# Fitting a minibinder to an MmcQ-like protein

How do you bind a surface that is both greasy and charged? This site on an MmcQ-like protein from Bacteroidota mixes phenylalanine, methionine and tryptophan with several lysines, and much of it lies in loops. A partner has to cover the nonpolar side chains while compensating any polar groups it cuts off from water.

The target sequence: MDIELFRDFCLSFPAVTEGLPFGEDTLVFKVEGKMFALINLNKADSFNVKCDPEKAIELREKYDCVKAGYHMNKKHWNTIYFGGINTEFEISLTQKQLKDWIRHSYQLVVSKLPKKIRTELYTELEKMNSES

The starting minibinder, 69 residues long: MSEAERAAADRERRERTLREVEVGLAELRRQGYPQSATAEDVYDLYPQDPDEEVDVPAYMREFAEFISQ

Predicted starting complex, target first:
């Protein structure tokens, strides 16, 4: 995983926008105005995603590279370390695993949208999955 | 208190909180933190249950740490 792969994957979901609301160093991805993924462009060793609170606890216990969201709500946000100074994190994670966690965050945000919008986005997601 | 009255009170509390966060964001910009975040962006980083009191000064301190690295 690198910044370009992360960005391309986030943008592959329906109705995703990218922006820099917090300054030039943090790239933010939103669906319907709600954030589902962030990455620091300078360090590029981690990203942040939302997660179901019970699943978040399970992931943090199972994976050493999954931590509570740094400087964000720790109930709903995880920080995923995929690179940097500790090579043990890189060995324990696959691209598929990282993508599954990003997808979970997107789906979680979509699940809380108004029903009409949520249904349209789920239909687009089903098309994407059946075509891959 | 009826459910409609509770919902209206919760909505008013949230609107007041968002206005207070907007004031905090403007203050951070005056202090030299270049950012274009909205109050909703801050609330998305630090979501609370609908019936919880929001500690806006704590939100703004945590956010200042977040944007300053």
């Amino acid at each position: 995983m690198d910044i370009e792969l992360f960005r391309d994957f986030c943008l592959s979901f329906p109705a995703v926008t990218e922006g820099l609301p917090f300054g030039e160093d943090t790239l933010v991805f939103k669906v319907e105005g709600k954030m589902f993924a962030l990455i620091n462009l300078n360090k590029a060793d981690s990203f942040n995603v939302k997660c179901d609170p019970e699943k978040a606890i399970e992931l943090r216990e199972k994976y050493d590279c999954v931590k509570a969201g740094y400087h964000m709500n720790k109930k709903h946000w995880n920080t995923i370390y995929f690179g940097g100074i500790n090579t043990e994190f890189e060995i324990s994670l696959t691209q598929k695993q990282l993508k599954d966690w990003i997808r979970h965050s997107y789906q979680l945000v979509v699940s809380k949208l108004p029903k009409k919008i949520r249904t349209e986005l789920y239909t687009e997601l089903e098309k994407m999955n059946s075509e891959s | 208190m009826s459910e409609a009255e509770r919902a209206a009170a919760d909505r008013e509390r949230r609107e007041r909180t968002l206005r207070e966060v907007e004031v905090g964001l403007a203050e951070l910009r005056r202090q030299g933190y270049p950012q274009s975040a909205t109050a909703e962006d801050v609330y998305d980083l630090y979501p609370q249950d609908p019936d919880e009191e929001v500690d806006v000064p704590a939100y703004m301190r945590e956010f200042a740490e977040f944007i300053s690295q």

All the structures and outcomes here are computed predictions, untested by experiment.

At the start, the binder's second and third helices gather around target F22. Binder D41 and D44 form salt bridges with target K30 and K50, while binder L45, Y46 and P47 lie along the target loop from H71 to H76. Each variant is made from the best design so far and compared with it.

## F to M at position 63

The M63 form of the binder is predicted to grip the target about as tightly. In the third helix, methionine rests against target F22 as phenylalanine does, suggesting that this contact can do without an aromatic ring. The design keeps F63.

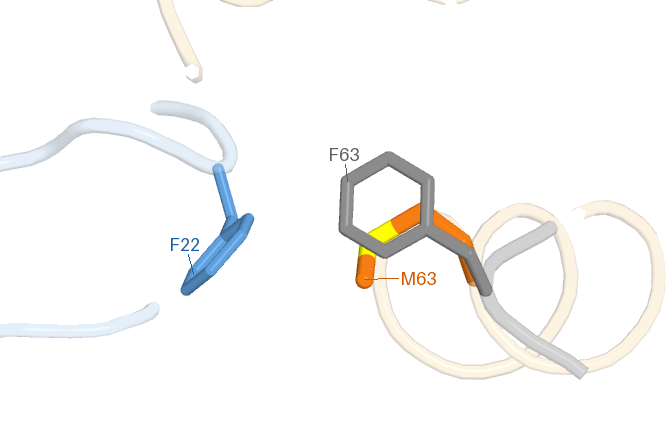
F to M at position 63 beside target F22, with the old side chain gray, the new one orange and the target blue. The close-ups each come from a single predicted structure, whose polar contacts are dashed; a bond that most other predictions lack is treated as absent in the text.

## D to R at position 10

The R10 variant is expected to bind about as well as the starting design. Neither residue makes lasting contact with the target from this spot in the first helix, which probably explains why reversing the charge matters so little. D10 stays.

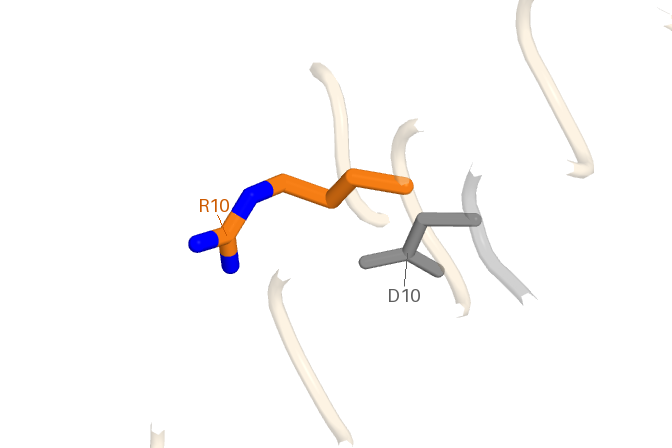
D to R at position 10, with no target residue near enough to show.

## Q to Y at position 69

With Y69, the modelled complex seems just as tightly bound. The glutamine at the binder's tail only grazes target D25, whereas tyrosine lies against target K43. That contact brings no evident advantage, so Q69 stays.

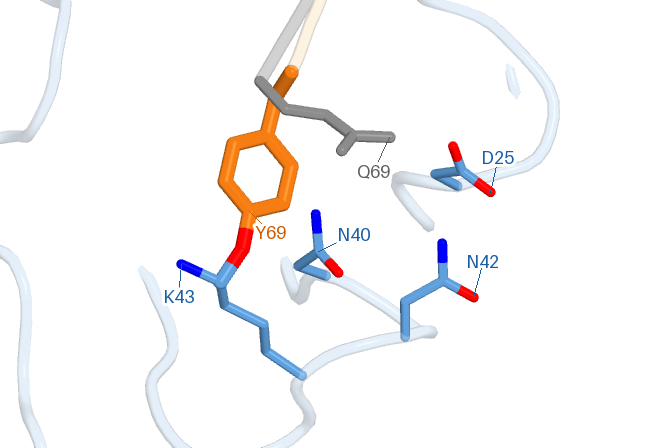
Q to Y at position 69 near target D25, N40, N42 and K43.

## P to V at position 47

With V47 in place, predicted binding rises. In the loop after the second helix, proline lies against target N73 and H76 and makes a backbone hydrogen bond to N73. Valine merely brushes N73, but its neighbours gain hydrogen bonds: the binder's Y46 backbone to target N73, and binder Q48 to target K50. Binder S36 also reaches the backbone of target L20, though some contacts elsewhere lapse.

Removing proline's ring may let the surrounding backbone settle more comfortably. V47 is carried forward.

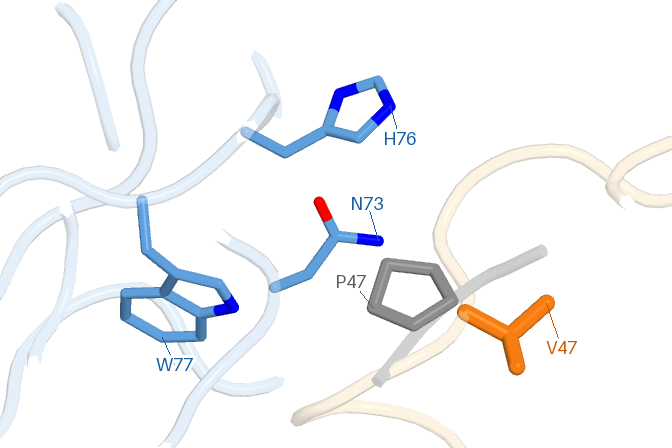
P to V at position 47 near target N73, H76 and W77.

## Q to E at position 48

Introduced into the same loop, E48 improves the predicted affinity. Both side chains sit against target K50 and H76, but glutamine's hydrogen bond to K50 gives way to salt bridges with target K50 and K112. A negative charge of nearly the same shape plausibly suits these lysines. E48 joins V47 in the best design so far.

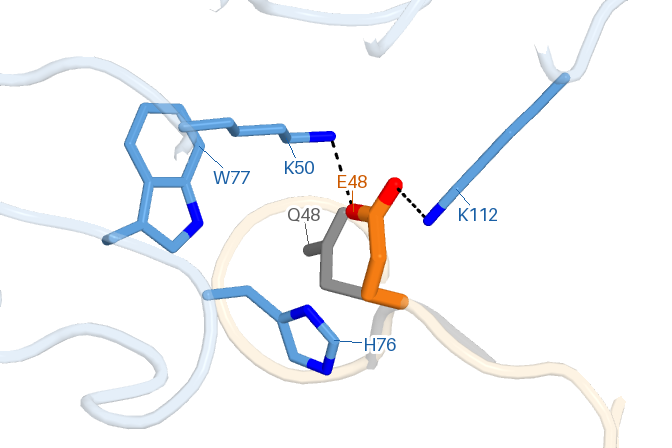
Q to E at position 48 among target K50, H76, W77 and K112.

## D to W at position 44

This replacement compromises predicted affinity. In the second helix, tryptophan keeps aspartate's contacts with target K34 and M35, including a hydrogen bond to the M35 backbone, and extends to target V109. However, it can only lean on target K50, where aspartate forms a salt bridge. In this setting, the added surface apparently fails to repay that loss. D44 stays.

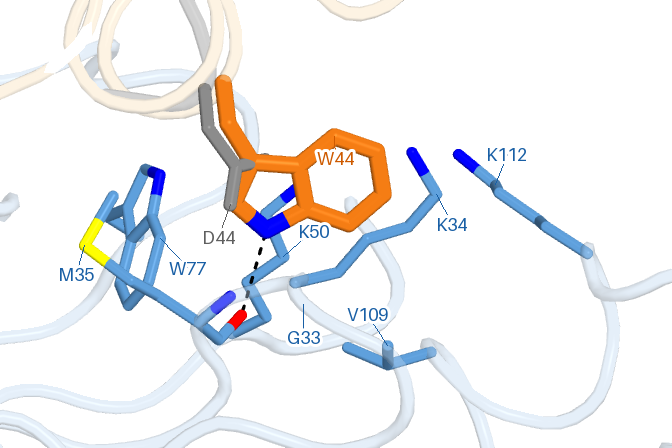
D to W at position 44 among target K34, M35, K50, W77 and V109.

## A to F at position 37, D to W at position 44, D to E at position 49

This form of the binder is predicted to grip far less tightly and is set aside. Beforehand, A37 sits in a loop against target F22, D44 pairs with target K50, and D49 skims the interface. The variant cannot be placed reliably on the target, so there are no new contacts to explain the drop.

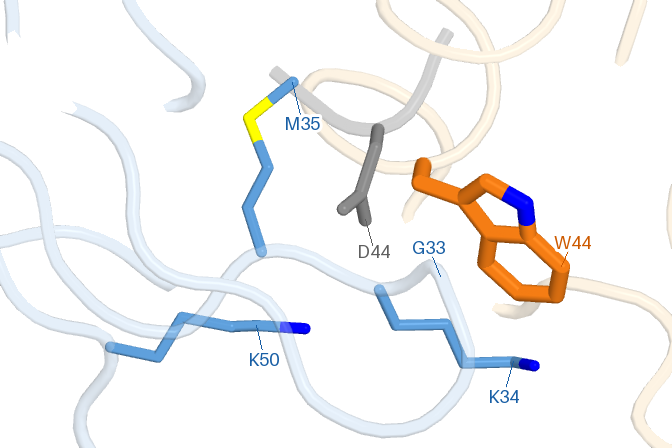
D to W at position 44 near target G33, K34, M35 and K50.

## S to W at position 36, D to F at position 44, E to H at position 48

This variant is expected to bind far less avidly than the best design so far. Binder W36 retains a hydrogen bond to target P21 but loses serine's bond to target L20. Binder F44 reaches target W77 and V109 but cannot hydrogen-bond through its ring, while H48 hydrogen-bonds to target K50.

The salt bridges from positions 44 and 48 disappear together, which may contribute, although no single cause is isolated. None of the replacements is kept.

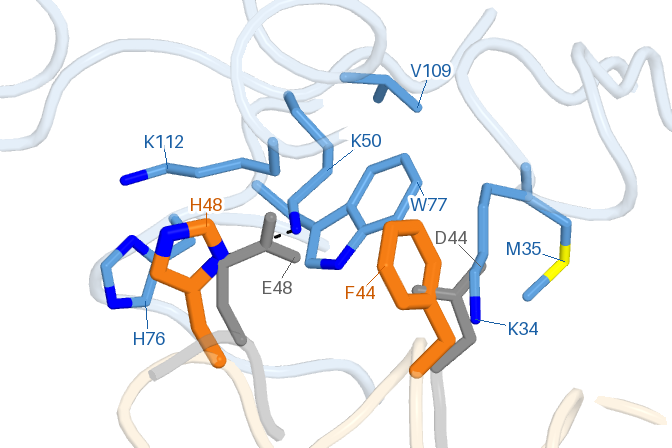
D to F at position 44 and E to H at position 48 near target M35, K50, H76 and K112.

## A to I at position 37, Y to S at position 46, E to H at position 65

With these replacements, the modelled complex seems far more loosely bound. Binder I37 still touches target F22, but its loop loses hydrogen bonds to target L20 and P21. The small S46 gives up tyrosine's cover of target H71 and M72, and binder H65 scarcely reaches H71. The variant appears to loosen its hold on both target loops and is dropped.

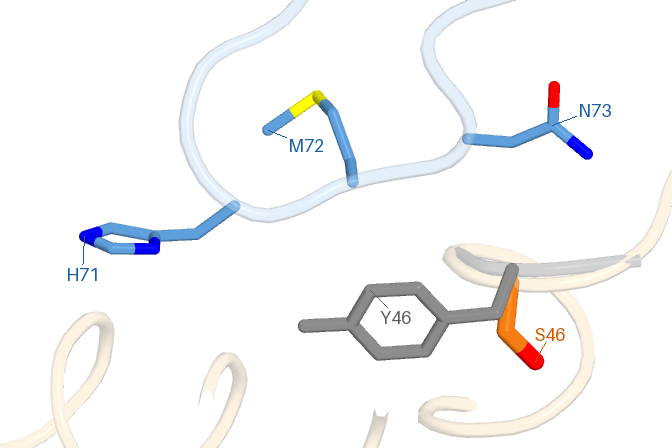
Y to S at position 46 beside target H71, M72 and N73.

## Y to Q at position 46

With Q46 in place, predicted binding falls. At the end of the second helix, glutamine preserves contact with target M72 and a backbone hydrogen bond to target N73. It loses tyrosine's packing and hydrogen bond with target H71, a likely cost in this setting. Y46 stays.

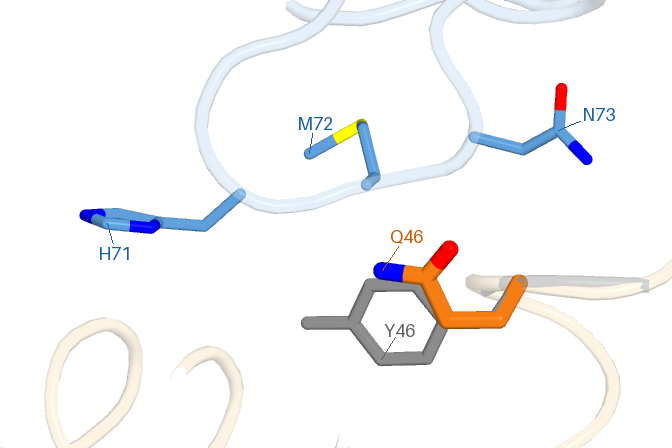
Y to Q at position 46 beside target H71, M72 and N73.

## D to W at position 44, Y to Q at position 46, Y to I at position 59

Introduced together, these replacements improve the predicted affinity. W44 again trades a salt bridge for broad contact with target K34, M35, K50 and V109. Q46 this time holds the hydrogen bond to the target's H71 backbone. In the third helix, Y59 only grazes target N73, and I59 has no lasting partner.

W44 and Q46 each fare worse alone, so their effects evidently depend on context. The smaller I59 might let the helices settle differently, but it is never tried alone, and the contacts do not fully explain the gain. All three are carried forward.

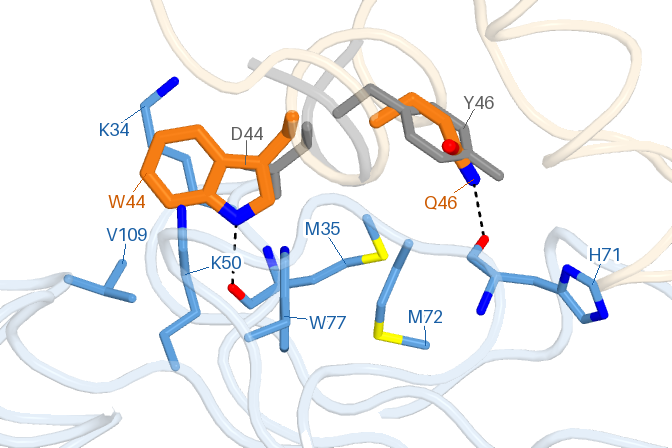
D to W at position 44 and Y to Q at position 46 near target M35, K50, H71 and V109.

## P to L at position 34, D to E at position 41, Q to S at position 46

This combination severely compromises predicted affinity and is dropped. Loop position 34 goes from marginal contact to none that lasts. E41 keeps the salt bridge to target K30 and also touches target P21, while S46 exchanges the bond to target H71 for a backbone bond to N73. Binder W44 loses its hydrogen bond to target M35, hinting that the second helix sits less well.

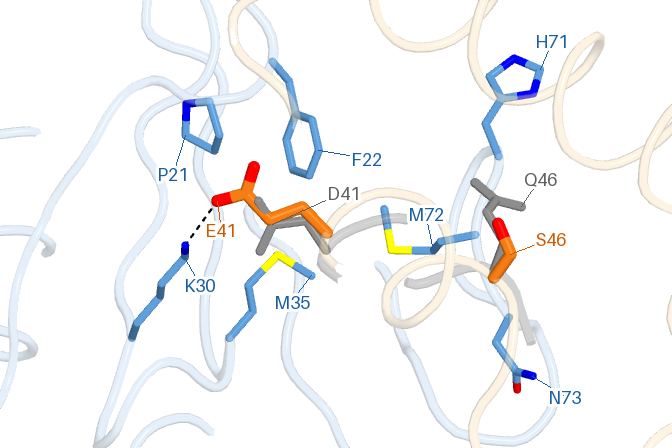
D to E at position 41 and Q to S at position 46 near target P21, F22, K30, H71 and N73.

## L to A at position 45

The A45 form is predicted to grip far less tightly. From the second helix, leucine fills the space among target F22, M35, M72 and W77. Alanine keeps the backbone pairing with target N73 but reaches only M72 of that cluster, probably leaving a nonpolar hollow unfilled. L45 stays.

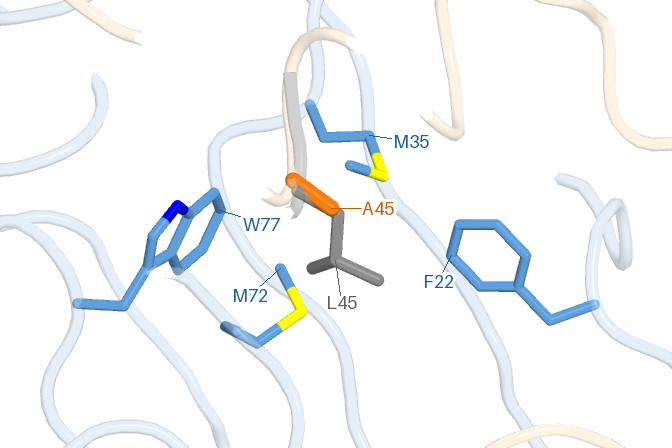
L to A at position 45 among target F22, M35, M72 and W77.

## D to P at position 41

The P41 variant is expected to bind far less avidly, and no dependable bound structure emerges. Aspartate rests on target F22 and pairs with target K30. Proline removes the charge and lacks the backbone NH that helices use for hydrogen bonding, and either could be responsible. D41 stays.

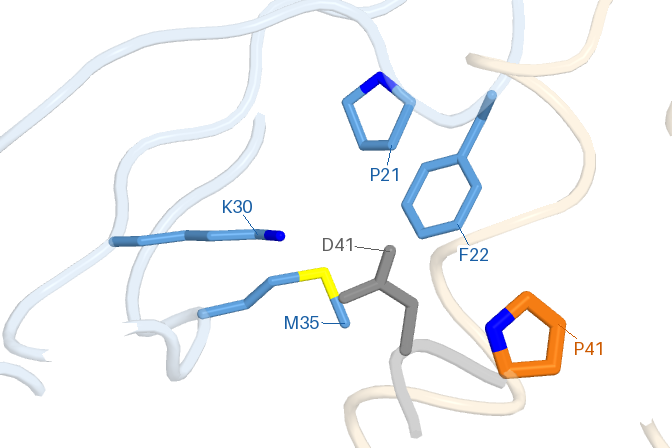
D to P at position 41, overlaid on the earlier design's pose near target P21, F22, K30 and M35.

## D to E at position 41, Q to Y at position 46, I to M at position 67

With this set, the modelled complex seems far more loosely bound. Locally, little looks amiss: E41 still pairs with target K30, Y46 again covers target H71 and M72, and M67 keeps isoleucine's contact with target F22. As in the earlier E41 variant, though, binder W44 loses its hydrogen bond to target M35. The longer acid may shift the helix, but its role is not isolated. The set is dropped.

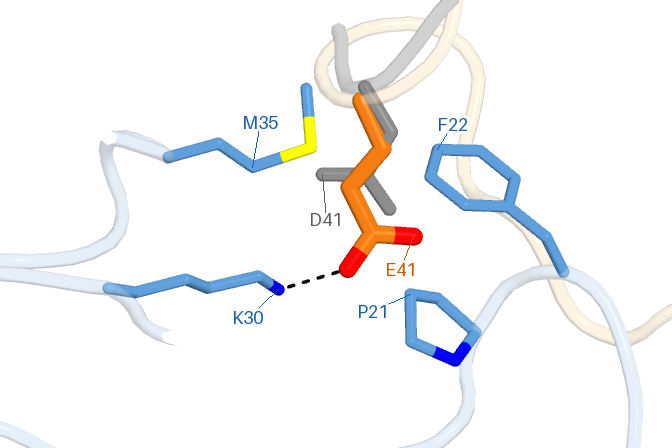
D to E at position 41 near target P21, F22, K30 and M35.

## P to H at position 34, L to W at position 45, F to Q at position 66

With these in place, predicted binding falls sharply, and the binder's placement becomes uncertain. P34 is peripheral, but L45 occupies the nonpolar cluster and F66, in the third helix, spans target F22, L38, H71 and M72. Tryptophan may crowd the first spot, and glutamine may be too polar for the second. Nothing is carried forward.

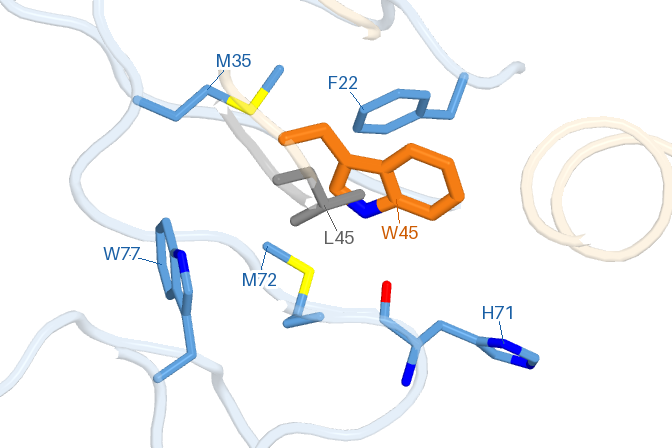
L to W at position 45 among target F22, M35, H71, M72 and W77.

## D to E at position 41, V to L at position 47, F to R at position 66

Introduced together, these replacements leave the predicted affinity badly compromised, with no trustworthy bound structure. They lengthen the partner of target K30, enlarge a loop residue whose backbone bonds to target N73, and put a charge into a largely nonpolar contact. Their separate costs are unknown, and none is kept.

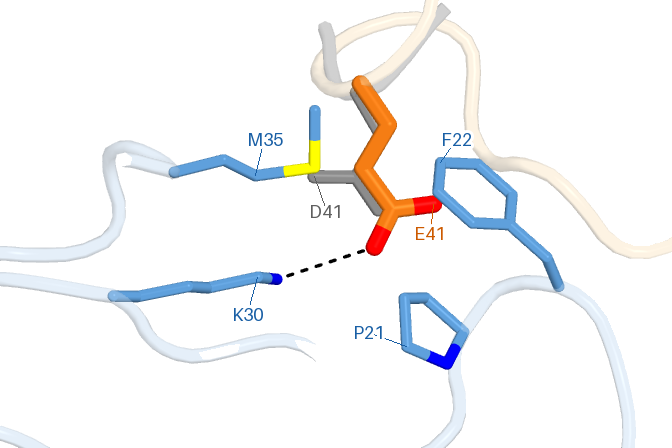
D to E at position 41 beside target P21, F22, K30 and M35.

## I to V at position 67

This replacement greatly reduces predicted affinity. Isoleucine touches target F22 from the third helix, whereas the valine variant has no reliable placement. Losing one carbon might disturb packing there or within the binder, but the contacts do not explain so large an effect. I67 stays.

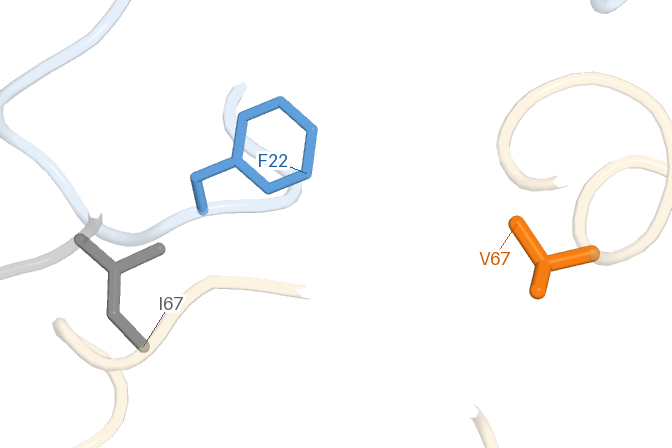
I to V at position 67, overlaid on the earlier design's pose beside target F22.

## R to A at position 14, Q to Y at position 46, E to F at position 48

This variant is expected to bind far less avidly and is dropped. Position 14, in the first helix, makes no lasting contact either way. Y46 regains its packing with target H71 and M72, while F48 lies against target K75 and H76 without glutamate's backbone bond to H76. Binder L45 also loses touch with target F22, and V47 loses its bond to target N73, suggesting a disturbance beyond the replaced residues.

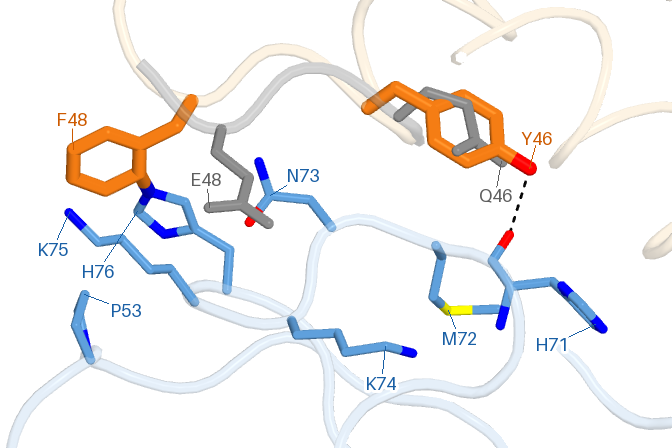
E to F at position 48 and Q to Y at position 46 along the target loop from H71 to H76.

## What this target asks of a binder

The best design overall carries W44, Q46, V47, E48 and I59: MSEAERAAADRERRERTLREVEVGLAELRRQGYPQSATAEDVYWLQVEDPDEEVDVPAIMREFAEFISQ

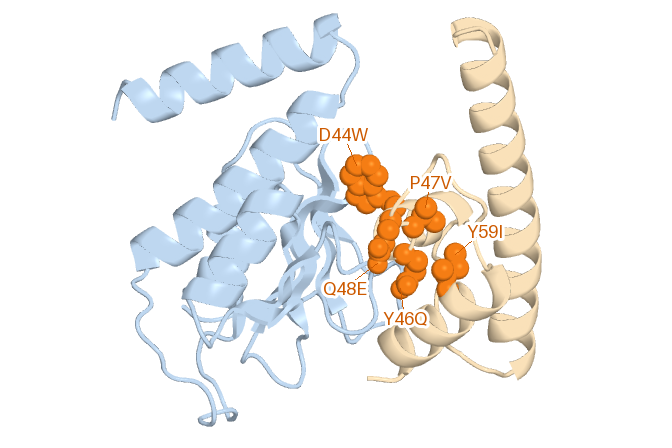
The whole final complex, with the target pale blue, the binder pale orange and side chains that differ from the start as orange spheres.

This design is predicted to bind far better than the start, with a confidently modelled interface. The predictions favor nonpolar cover around target F22: leucine at binder position 45, phenylalanine at 66 and isoleucine at 67, with phenylalanine or methionine serving at 63 in the starting design. They also favor aspartate at 41 facing target K30, backbone hydrogen bonds from positions 36 and 37 to target P21, and valine over proline at 47.

Other preferences depend on context. Tryptophan at 44 and glutamine at 46 come out ahead only in the variant that combines them with isoleucine at 59. Glutamate at 48 first makes salt bridges, but ends up against target N73 and K75, with binder D49 pairing with K75.

The predictions argue against shrinking binder L45 or I67 and against proline at 41. Glutamate at 41, polar residues at 66 and aromatic rings at 48 also deserve caution, though each appears only alongside other replacements.